The site chosen on this bacterial Holliday junction resolvase poses a problem of mixed chemistry. Acidic and basic side chains lie close together, among small hydrophobic patches and stretches of exposed backbone. An antibody Fv that covers it displaces water from all these groups and has to offer them suitable partners in return.

Target sequence: MSGKRSRTKGAVGQTAVKNMLLDRDWRVAQLTAGVKSEDILAIDPSGKEWSVEVKNCASILPAHKKQAMEQAEKRGRPWMLVSKLSGTSSWVVQRQGVLPDIWR

Starting Fv: VH: EVQLVESGGGLVQPGGSLRLSCAASGFTFSKYFIHWVRQAPGKGLEWVASIRSARGSIYYADSVKGRFTISADTSKNTAYLQMNSLRAEDTAVYYCARDNVRHEIAYWGQGTLVTVSS VL: DIQMTQSPSSLSASVGDRVTITCRASQSIYNFLAWYQQKPGKAPKLLIYSATSLQSGVPSRFSGSRSGTDFTLTISSLQPEDFATYYCQQYRSEPDTFGQGTKVEIK

A model of the two together, with the target as the first chain:
Amino acid sequence: MSGKRSRTKGAVGQTAVKNMLLDRDWRVAQLTAGVKSEDILAIDPSGKEWSVEVKNCASILPAHKKQAMEQAEKRGRPWMLVSKLSGTSSWVVQRQGVLPDIWR
Amino acid sequence: EVQLVESGGGLVQPGGSLRLSCAASGFTFSKYFIHWVRQAPGKGLEWVASIRSARGSIYYADSVKGRFTISADTSKNTAYLQMNSLRAEDTAVYYCARDNVRHEIAYWGQGTLVTVSS
Amino acid sequence: DIQMTQSPSSLSASVGDRVTITCRASQSIYNFLAWYQQKPGKAPKLLIYSATSLQSGVPSRFSGSRSGTDFTLTISSLQPEDFATYYCQQYRSEPDTFGQGTKVEIK
């Protein structure tokens, strides 16, 4: 039942990333249902908007970065990919340009 | 139960100072933004300042920058608003409030009145 | 700064009426909008958050909607306890700004 389990794992991953962003004074916009877009539209503490893609899967693939870049390009925003390998407690952040200081 | 209790309001002359306190309970104080929102008599709501102790985050409205200082003492679960160089237009009820982690303001105190008058 | 233009400034209505109040944001705020109710001498009370989500404990006769930068609070059947002043607030970015308020009075 890969589709249902994958959706549940993806939703848990998105919630974890949203909480990490909120903990760092970012804001997380609620996206319109049924519209294809980034996983998370985030606003950093300076008011800059970011397209954030979240992956929680067996491996981090080059296609994940490509998807993040494409979603952000459609919206005219910088991209961010927040990734976690399944079975680990660590998150990896890849992004366009300089990450705001408070993330690090 | 989330509670926010303001104190320190009163009558003060223009150019004077007051310090407001907001005693908080029922939540992890340092995790949330504490806001000051004021309302002049018969007027609308105006956001004044915010603080979040966990990250040392502080924000001010332009109308109060340089005159007001927001601070917190996490050991006492208390936020403060030091108001200096007070003007007549600062006359208002000052509410202490807490947001829902960077989102809407869900919890409000009952307010404390500051009157700036000769 | 993001300006919130609220209308009308006041209205008179009867119990049972459908009431609508609008706010317009000067720029996109997505769903970062809240509606508050305030009665004389009391602190504001959150009604709607994220533009359309009903706060716990708020009656279902209250609803919020969004069309672009236009936001609407609707009271489907006005009750005696709903006579109050209503405010919208954007919380997309500092400074958080409120609409100027709408007073709902008994006709």
């Amino acid at each position: 039942m890969s589709g249902k389990r994958s959706r549940t794992k993806g939703a848990v991953g998105q919630t974890a990333v949203k909480n990490m962003l909120l903990d760092r004074d970012w804001r997380v916009a609620q996206l319109t249902a049924g519209v294809k877009s980034e996983d998370i539209l985030a606003i950093d503490p300076s008011g800059k908007e970011w397209s954030v893609e979240v992956k929680n899967c067996a491996s981090i693939l080059p296609a994940h970065k490509k998807q993040a870049m494409e979603q952000a390009e459609k919206r005219g925003r910088p991209w961010m990919l927040v990734s976690k390998l399944s079975g680990t407690s660590s998150w990896v952040v890849q992004r366009q340009g300089v990450l705001p200081d408070i993330w690090r | 139960e989330v509670q926010l209790v303001e104190s320190g309001g009163g009558l003060v002359q223009p150019g004077g100072s007051l310090r407001l306190s907001c005693a908080a309970s029922g939540f992890t104080f340092s995790k949330y933004f504490i806001h000051w929102v004021r309302q002049a008599p018969g007027k609308g709501l105006e956001w004044v300042a915010s603080i979040r102790s966990a990250r040392g985050s502080i924000y001010y409205a332009d109308s109060v920058k340089g005159r007001f200082t927001i601070s917190a003492d996490t050991s006492k679960n208390t936020a403060y608003l030091q108001m200096n160089s007070l003007r007549a237009e600062d006359t208002a009820v000052y509410y202490c409030a807490r947001d829902n982690v960077r989102h809407e303001i869900a919890y409000w105190g009952q307010g404390t009145l500051v009157t700036v008058s000769s | 700064d993001i300006q919130m233009t609220q209308s009308p400034s006041s209205l008179s209505a009867s119990v049972g009426d459908r009431v609508t109040i609008t706010c317009r944001a000067s720029q996109s705020i997505y769903n970062f909008l809240a509606w508050y109710q305030q009665k004389p001498g009391k602190a504001p009370k959150l009604l709607i958050y994220s533009a359309t989500s009903l706060q716990s404990g708020v009656p279902s006769r209250f609803s919020g909607s969004r069309s672009g930068t236009d936001f609407t609070l609707t009271i489907s059947s006005l009750q005696p306890e709903d006579f109050a002043t209503y405010y919208c607030q954007q919380y997309r970015s500092e400074p958080d700004t409120f609409g100027q308020g709408t007073k709902v009075e008994i006709k």

Numbering runs sequentially along each chain and follows no antibody scheme. Binder residues are marked VH or VL. Every structure and outcome here is a computed prediction, and none comes from an experiment.

## Round 1: VH 101, VL 31 and 92

The first replacements are VH V101T + VL N31D + VL R92K. In CDR-H3, VH Val101 packs against the target's Leu22, while VL Asn31 in CDR-L1 only grazes Gln30. VL Arg92 in CDR-L3 lies on Ile43, forms a salt bridge with Glu49 and makes backbone hydrogen bonds involving Arg27 and Gly47.

The variant scores above the start and becomes the running best. VL Asp31 packs on the target's Gln30 and bonds to its backbone. VL Lys92 keeps Ile43 and Glu49 but gives up the backbone bonds, and VH Thr101 hardly reaches Leu22. The new bond to Gln30 may help, though no replacement can be credited alone.

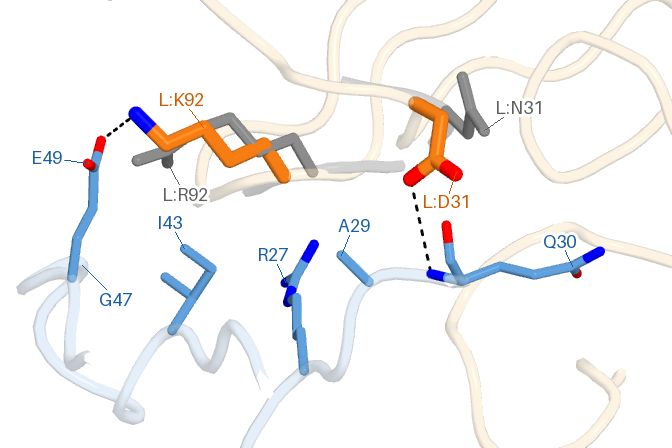
VL R92K + VL N31D near the target's Gln30, Ile43 and Glu49, with old side chains gray, new ones orange and target residues blue. These views use one predicted model apiece and draw its polar contacts as dashes; the text follows the consensus of the predictions, so the two can differ.

## Round 2: VH 59, VL 30 and 31

Next comes VH Y59Q + VL Y30R + VL D31S. VH Tyr59 in CDR-H2 hydrogen-bonds to the target's Asp25, and VL Asp31 holds Gln30. VL Tyr30 rests on Leu41 and Glu49, with hydrogen bonds to Glu49 and Arg77.

The result is a large predicted loss. VL Arg30 pairs with the target's Glu49, close to the like charge of Arg77, while neither VH Gln59 nor VL Ser31 finds a steady partner. Releasing polar anchors on both chains at once is a plausible cause.

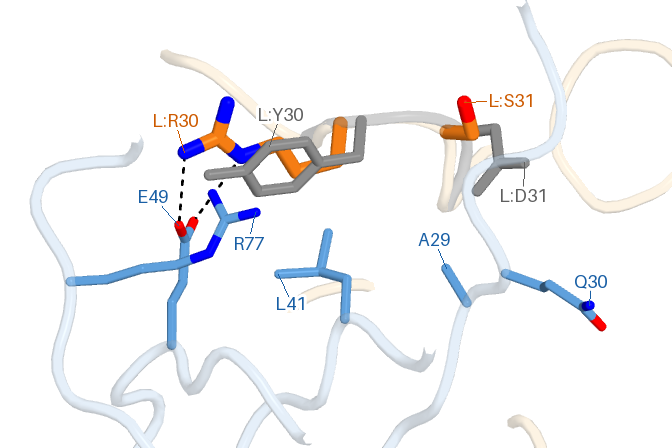
VL Y30R + VL D31S beside the target's Gln30, Leu41, Glu49 and Arg77.

## Round 3: VH 57 and VL 30

VH S57R + VL Y30K replaces a CDR-H2 serine that bonds to the target's Asp25, along with the tyrosine that spans Leu41, Glu49 and Arg77.

This pair scores far below the running best. The complex cannot be modelled with confidence, so there are no new contacts to interpret. Arginine may be too large for the serine's place, but that is conjecture.

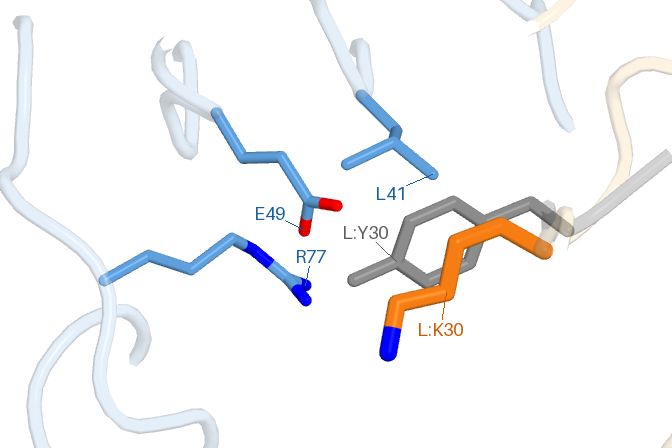
VL Y30K with the target's Leu41, Glu49 and Arg77.

## Round 4: VL 49 and 91

In VL Y49N + VL Y91P, the first tyrosine is a framework residue that brushes the target's Gln30. The second, in CDR-L3, bonds to Arg27 through its own backbone.

The score is essentially unchanged, and the running best stays. VL Asn49 remains peripheral, and VL Pro91 preserves the bond. Proline still has a backbone carbonyl, which probably explains why the aromatic ring can go.

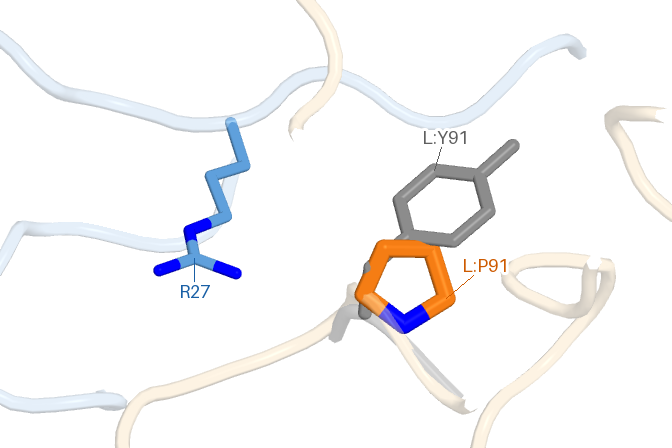
VL Y91P next to the target's Arg27.

## Round 5: VL 94

VL E94R reverses a charge in CDR-L3. VL Glu94 forms a salt bridge with the target's Arg27 in the starting design, but scarcely meets it in the running best.

A predicted gain follows, and the replacement is carried forward. VL Arg94 hydrogen-bonds to the backbone of the target's Pro45, and VH His103 now packs on Leu22 and bonds to the backbones of Leu22 and Trp26. These additions seem to outweigh the positive charge placed near Arg27, a pairing that charge alone would argue against.

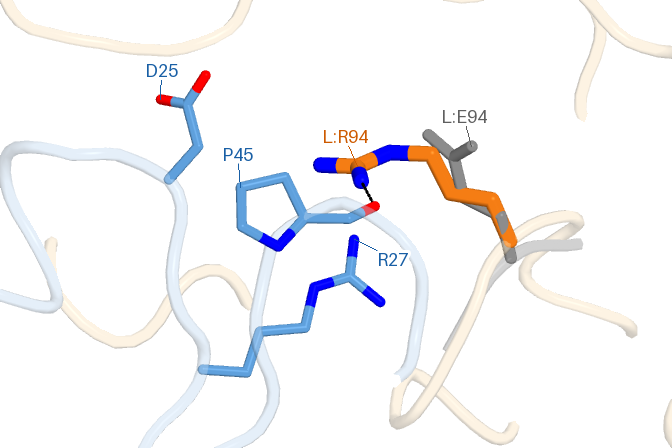
VL E94R among the target's Asp25, Arg27 and Pro45.

## Round 6: VH 102, VL 92 and 94

The replacements are VH R102G + VL K92R + VL R94P. VH Arg102 in CDR-H3 bonds to the target's Val28 backbone and packs on Gln30. VL Lys92 engages Ile43 and Glu49, and VL Arg94 reaches Pro45.

The variant is inferior by the score. VL Arg92 keeps the lysine's partners and regains the target's Gly47, but VH Gly102 has no stable contact and VL Pro94 only skims Arg27. Losing the Pro45 bond could account for this, as could a more flexible CDR-H3.

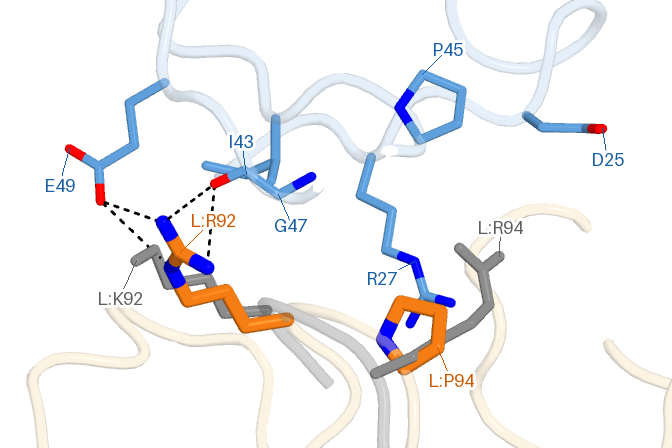
VL K92R + VL R94P with the target's Arg27, Ile43, Pro45, Gly47 and Glu49.

## Round 7: VH 103 and VL 92

VH H103W + VL K92E alters both third CDRs. VH His103 packs on the target's Leu22 and Arg27 and bonds to the Leu22 and Trp26 backbones, while VL Lys92 pairs with Glu49.

The predicted loss is large, and no reliable binding geometry emerges. A glutamate facing the target's Glu49 would turn attraction into repulsion, and the bulk of tryptophan may add to the trouble.

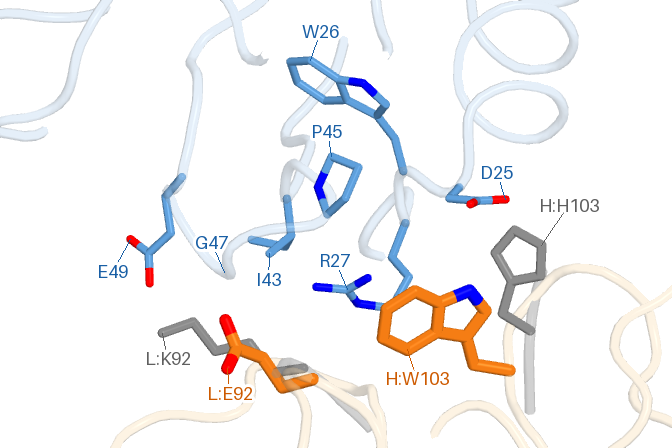
VH H103W + VL K92E with the target's Trp26, Arg27, Ile43 and Glu49.

## Round 8: VH 103, VL 32 and 94

The tryptophan returns in VH H103W + VL F32M + VL R94H. Besides the backbone bonds of VH His103 and VL Arg94, this affects VL Phe32 in CDR-L1, which covers the target's Arg27, Val28, Ala29 and Ile43.

The combination scores below the running best. VL Met32 covers the same patch, VH Trp103 lies against the target's Asp25 and Arg27, and VL His94 bonds to Arg27. The bonds to the Leu22, Trp26 and Pro45 backbones are gone, which is the likeliest cost.

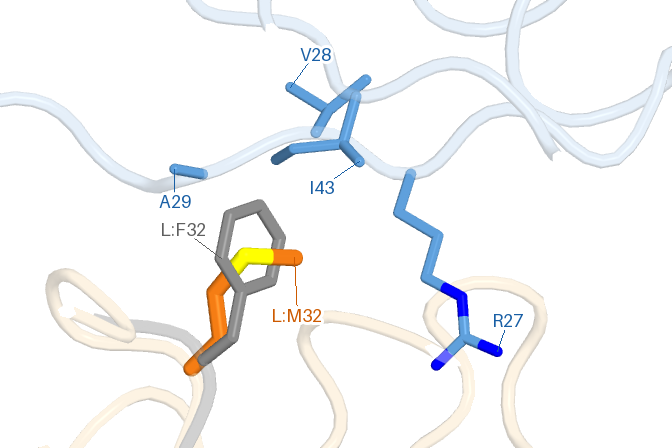
VL F32M over the target's Arg27, Val28, Ala29 and Ile43.

## Round 9: VL 91

VL Y91W enlarges the residue whose backbone bonds to the target's Arg27.

It scores level with the running best and is not kept. VL Trp91 retains the bond and adds packing on Arg27, while VH Arg55 and VH His103 lose backbone bonds to the target's Asp23 and Trp26, respectively. As with proline, the main chain appears to matter more than the ring.

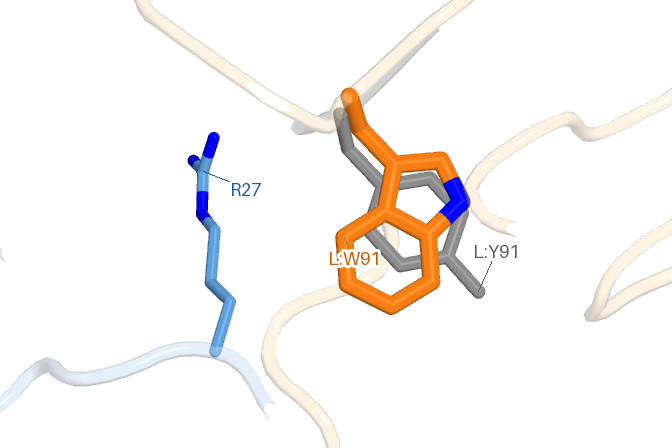
VL Y91W beside the target's Arg27.

## Round 10: VL 32 and 96

VL F32I + VL D96G removes the ring covering the target's Arg27 to Ala29 and Ile43, together with a CDR-L3 aspartate that forms a salt bridge with Arg27.

The score barely moves, and neither replacement is adopted. VL Ile32 touches only Ala29, and VL Gly96 has no lasting contact. The contacts do not explain this tolerance, but neither the ring nor the salt bridge looks indispensable.

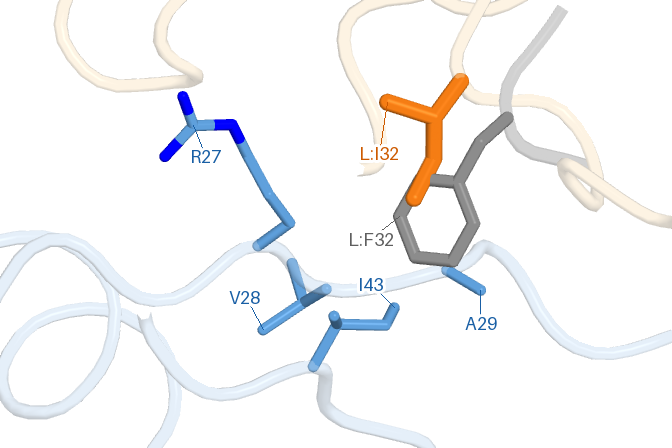
VL F32I with the target's Arg27, Val28, Ala29 and Ile43.

## Round 11: VH 102

VH R102S shortens the side chain that reaches the target's Val28 backbone and Gln30.

No appreciable change is predicted, so the running best stands. VH Ser102 merely grazes Leu22. The arginine's contacts therefore seem to be worth little, which suggests that the loss in round 6 arises from the VL replacements or from glycine itself.

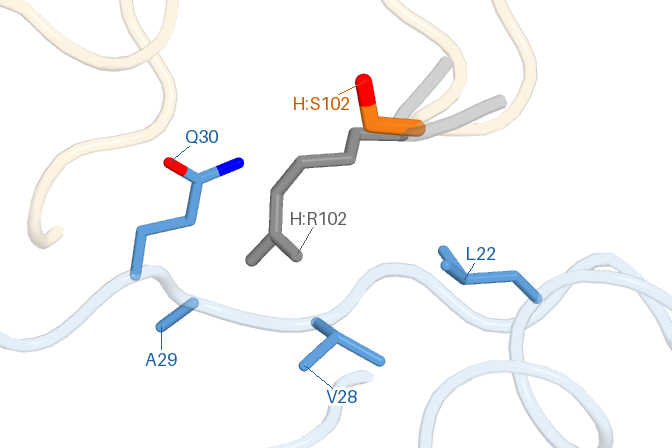
VH R102S near the target's Leu22, Val28 and Gln30.

## Round 12: VH 57, VL 30 and 49

In VH S57A + VL Y30S + VL Y49I, the outgoing serine bonds to the target's Asp25. VL Tyr30 contacts Leu41, Glu49 and Arg77, and VL Tyr49 sits at the fringe near Gln30.

The outcome is a predicted loss. VH Ala57 has no hydroxyl to offer, VL Ser30 barely reaches Leu41, and VL Ile49 stays marginal. VH Arg52 also loses its salt bridge to the target's Asp25, although VL Arg94 gains one. Disturbed bonding around Asp25 and the lost Glu49 contact are both reasonable suspects.

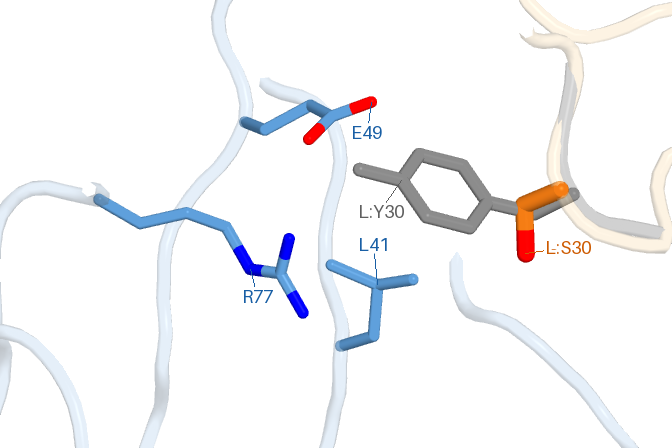
VL Y30S with the target's Leu41, Glu49 and Arg77.

## Round 13: VL 31 and 49

VL D31L + VL Y49N changes two neighbors of the target's Gln30. The aspartate packs on Ala29 and Gln30 and bonds to the Gln30 backbone, whereas the tyrosine makes only glancing contact.

This design is inferior by the score. Neither new residue holds the target, and VL Ser50 and VL Ser53 also let go of Gln30. Since VL Y49N is tolerated in round 4, suspicion falls on leucine, whose side chain cannot hydrogen-bond.

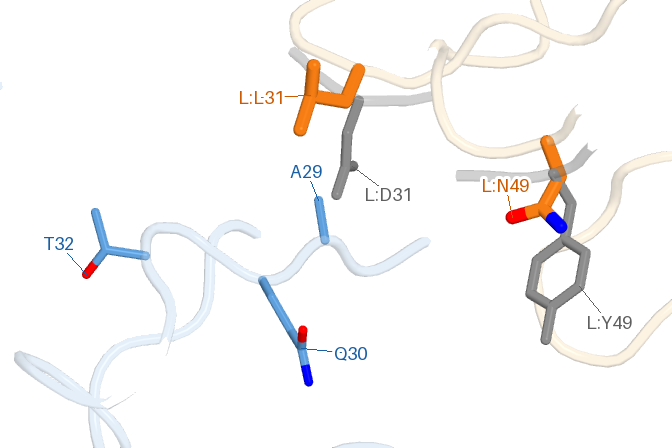
VL D31L + VL Y49N near the target's Ala29, Gln30 and Thr32.

## Round 14: VH 33 and VL 92

VH F33K + VL K92Y exchanges aromatic and basic character. VH Phe33 in CDR-H1 packs on the target's Asp25, and VL Lys92 lies on Ile43 while pairing with Glu49.

The variant scores below the running best. VL Tyr92 keeps Ile43 but offers Glu49 only a neutral hydrogen bond. VH Lys33, close to the target's positive Arg27, forms a salt bridge with Asp25, as does VL Arg94, while VH Arg52 and VH Ser57 lose their bonds to it. The new charge seems to displace existing partners.

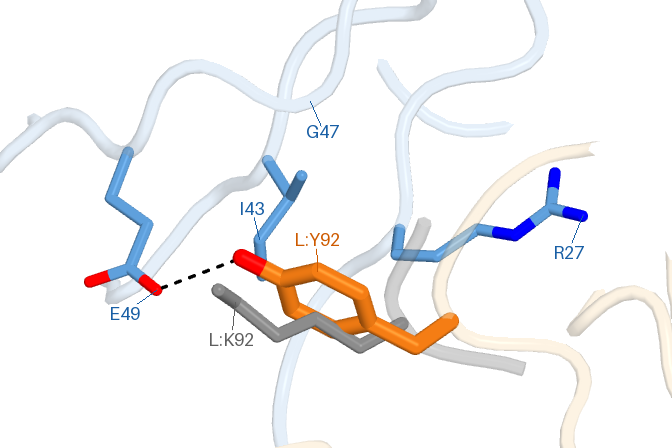
VL K92Y with the target's Arg27, Ile43, Gly47 and Glu49.

## Round 15: VL 30 and 32

VL Y30R + VL F32L replaces both aromatic residues of CDR-L1. The tyrosine meets the target's Leu41, Glu49 and Arg77, and the phenylalanine covers Arg27 to Ala29 and Ile43.

The pair is superior by the score and becomes the running best. VL Arg30 packs on the target's Ala29 and Leu41 and forms a salt bridge with Glu49, despite nearby Arg77. VL Leu32 contacts only Ile43, and VL Lys92 gains a backbone bond to Arg27. Arginine plausibly suits a spot that is both hydrophobic and acidic, but its share of the gain is not isolated. It also appears in round 2, so its value probably depends on the accompanying residues.

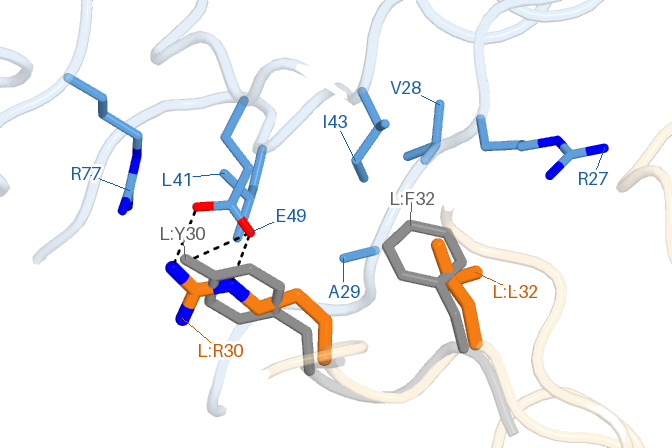
VL Y30R + VL F32L with the target's Ala29, Leu41, Ile43, Glu49 and Arg77.

## Round 16: VH 59, VL 91 and 92

VH Y59R + VL Y91R + VL K92V affects the tyrosine bonded to the target's Asp25, the tyrosine whose backbone meets Arg27, and the lysine that engages Arg27, Ile43 and Glu49.

It scores far below the running best. VH Arg59 only brushes the target's Pro45, VL Arg91 keeps its backbone bond but brings like charge to Arg27, and VL Val92 retains just Ile43. VH Arg52 and VH Ser57 lose their bonds to Asp25, and VL Arg94 trades Pro45 for Asp25. Disruption at both Asp25 and Glu49 likely contributes.

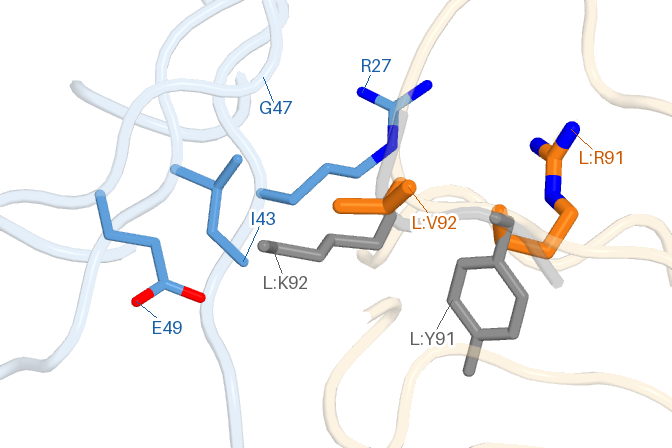
VL K92V + VL Y91R with the target's Arg27, Ile43, Gly47 and Glu49.

## What the site asks of a binder

The best design overall comes from round 15 and carries VH V101T + VL Y30R + VL N31D + VL F32L + VL R92K + VL E94R. It scores far above the start, with a confidently modelled interface.

Final Fv: VH: EVQLVESGGGLVQPGGSLRLSCAASGFTFSKYFIHWVRQAPGKGLEWVASIRSARGSIYYADSVKGRFTISADTSKNTAYLQMNSLRAEDTAVYYCARDNTRHEIAYWGQGTLVTVSS VL: DIQMTQSPSSLSASVGDRVTITCRASQSIRDLLAWYQQKPGKAPKLLIYSATSLQSGVPSRFSGSRSGTDFTLTISSLQPEDFATYYCQQYKSRPDTFGQGTKVEIK

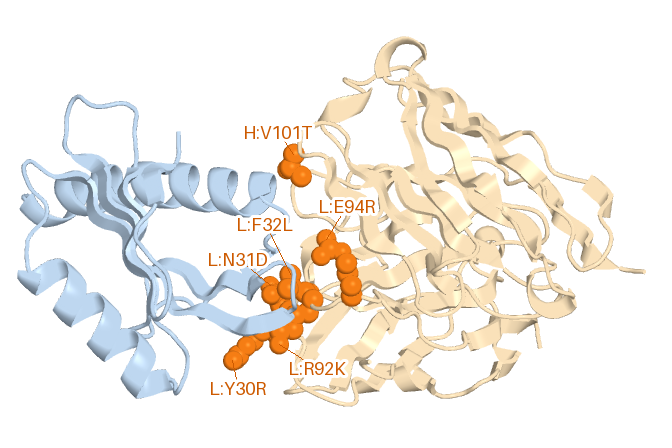
The final complex, with the target pale blue, the binder pale orange and side chains that differ from the start as orange spheres.

The predictions favor a binder that satisfies two acidic regions of the target. Around Asp23 and Asp25, VH Arg52 and VH Arg55 supply positive charge, VH Ser57 and VH Tyr59 supply hydroxyls, and VH Phe33 packs. At Glu49, the favored partners are long basic side chains at VL 30 and 92, whose aliphatic stems also cover the target's Ala29, Leu41 and Ile43.

Exposed target backbone is the other main attachment, met by VH His103 at Leu22 and Trp26, VL Asp31 at Gln30, and VL Arg94 at Pro45. VL 32 accepts several hydrophobic side chains, and VL 49, VL 91, VL 96 and VH 102 show some latitude.

The predictions disfavor designs that remove the hydroxyls facing the target's Asp25, add basic VH residues around it, take the positive charge from VL 92, or give up the backbone bonds of VL 31, VL 94 and VH 103. Most of this evidence comes from combined replacements, so it speaks more firmly about groups of contacts than about any single residue.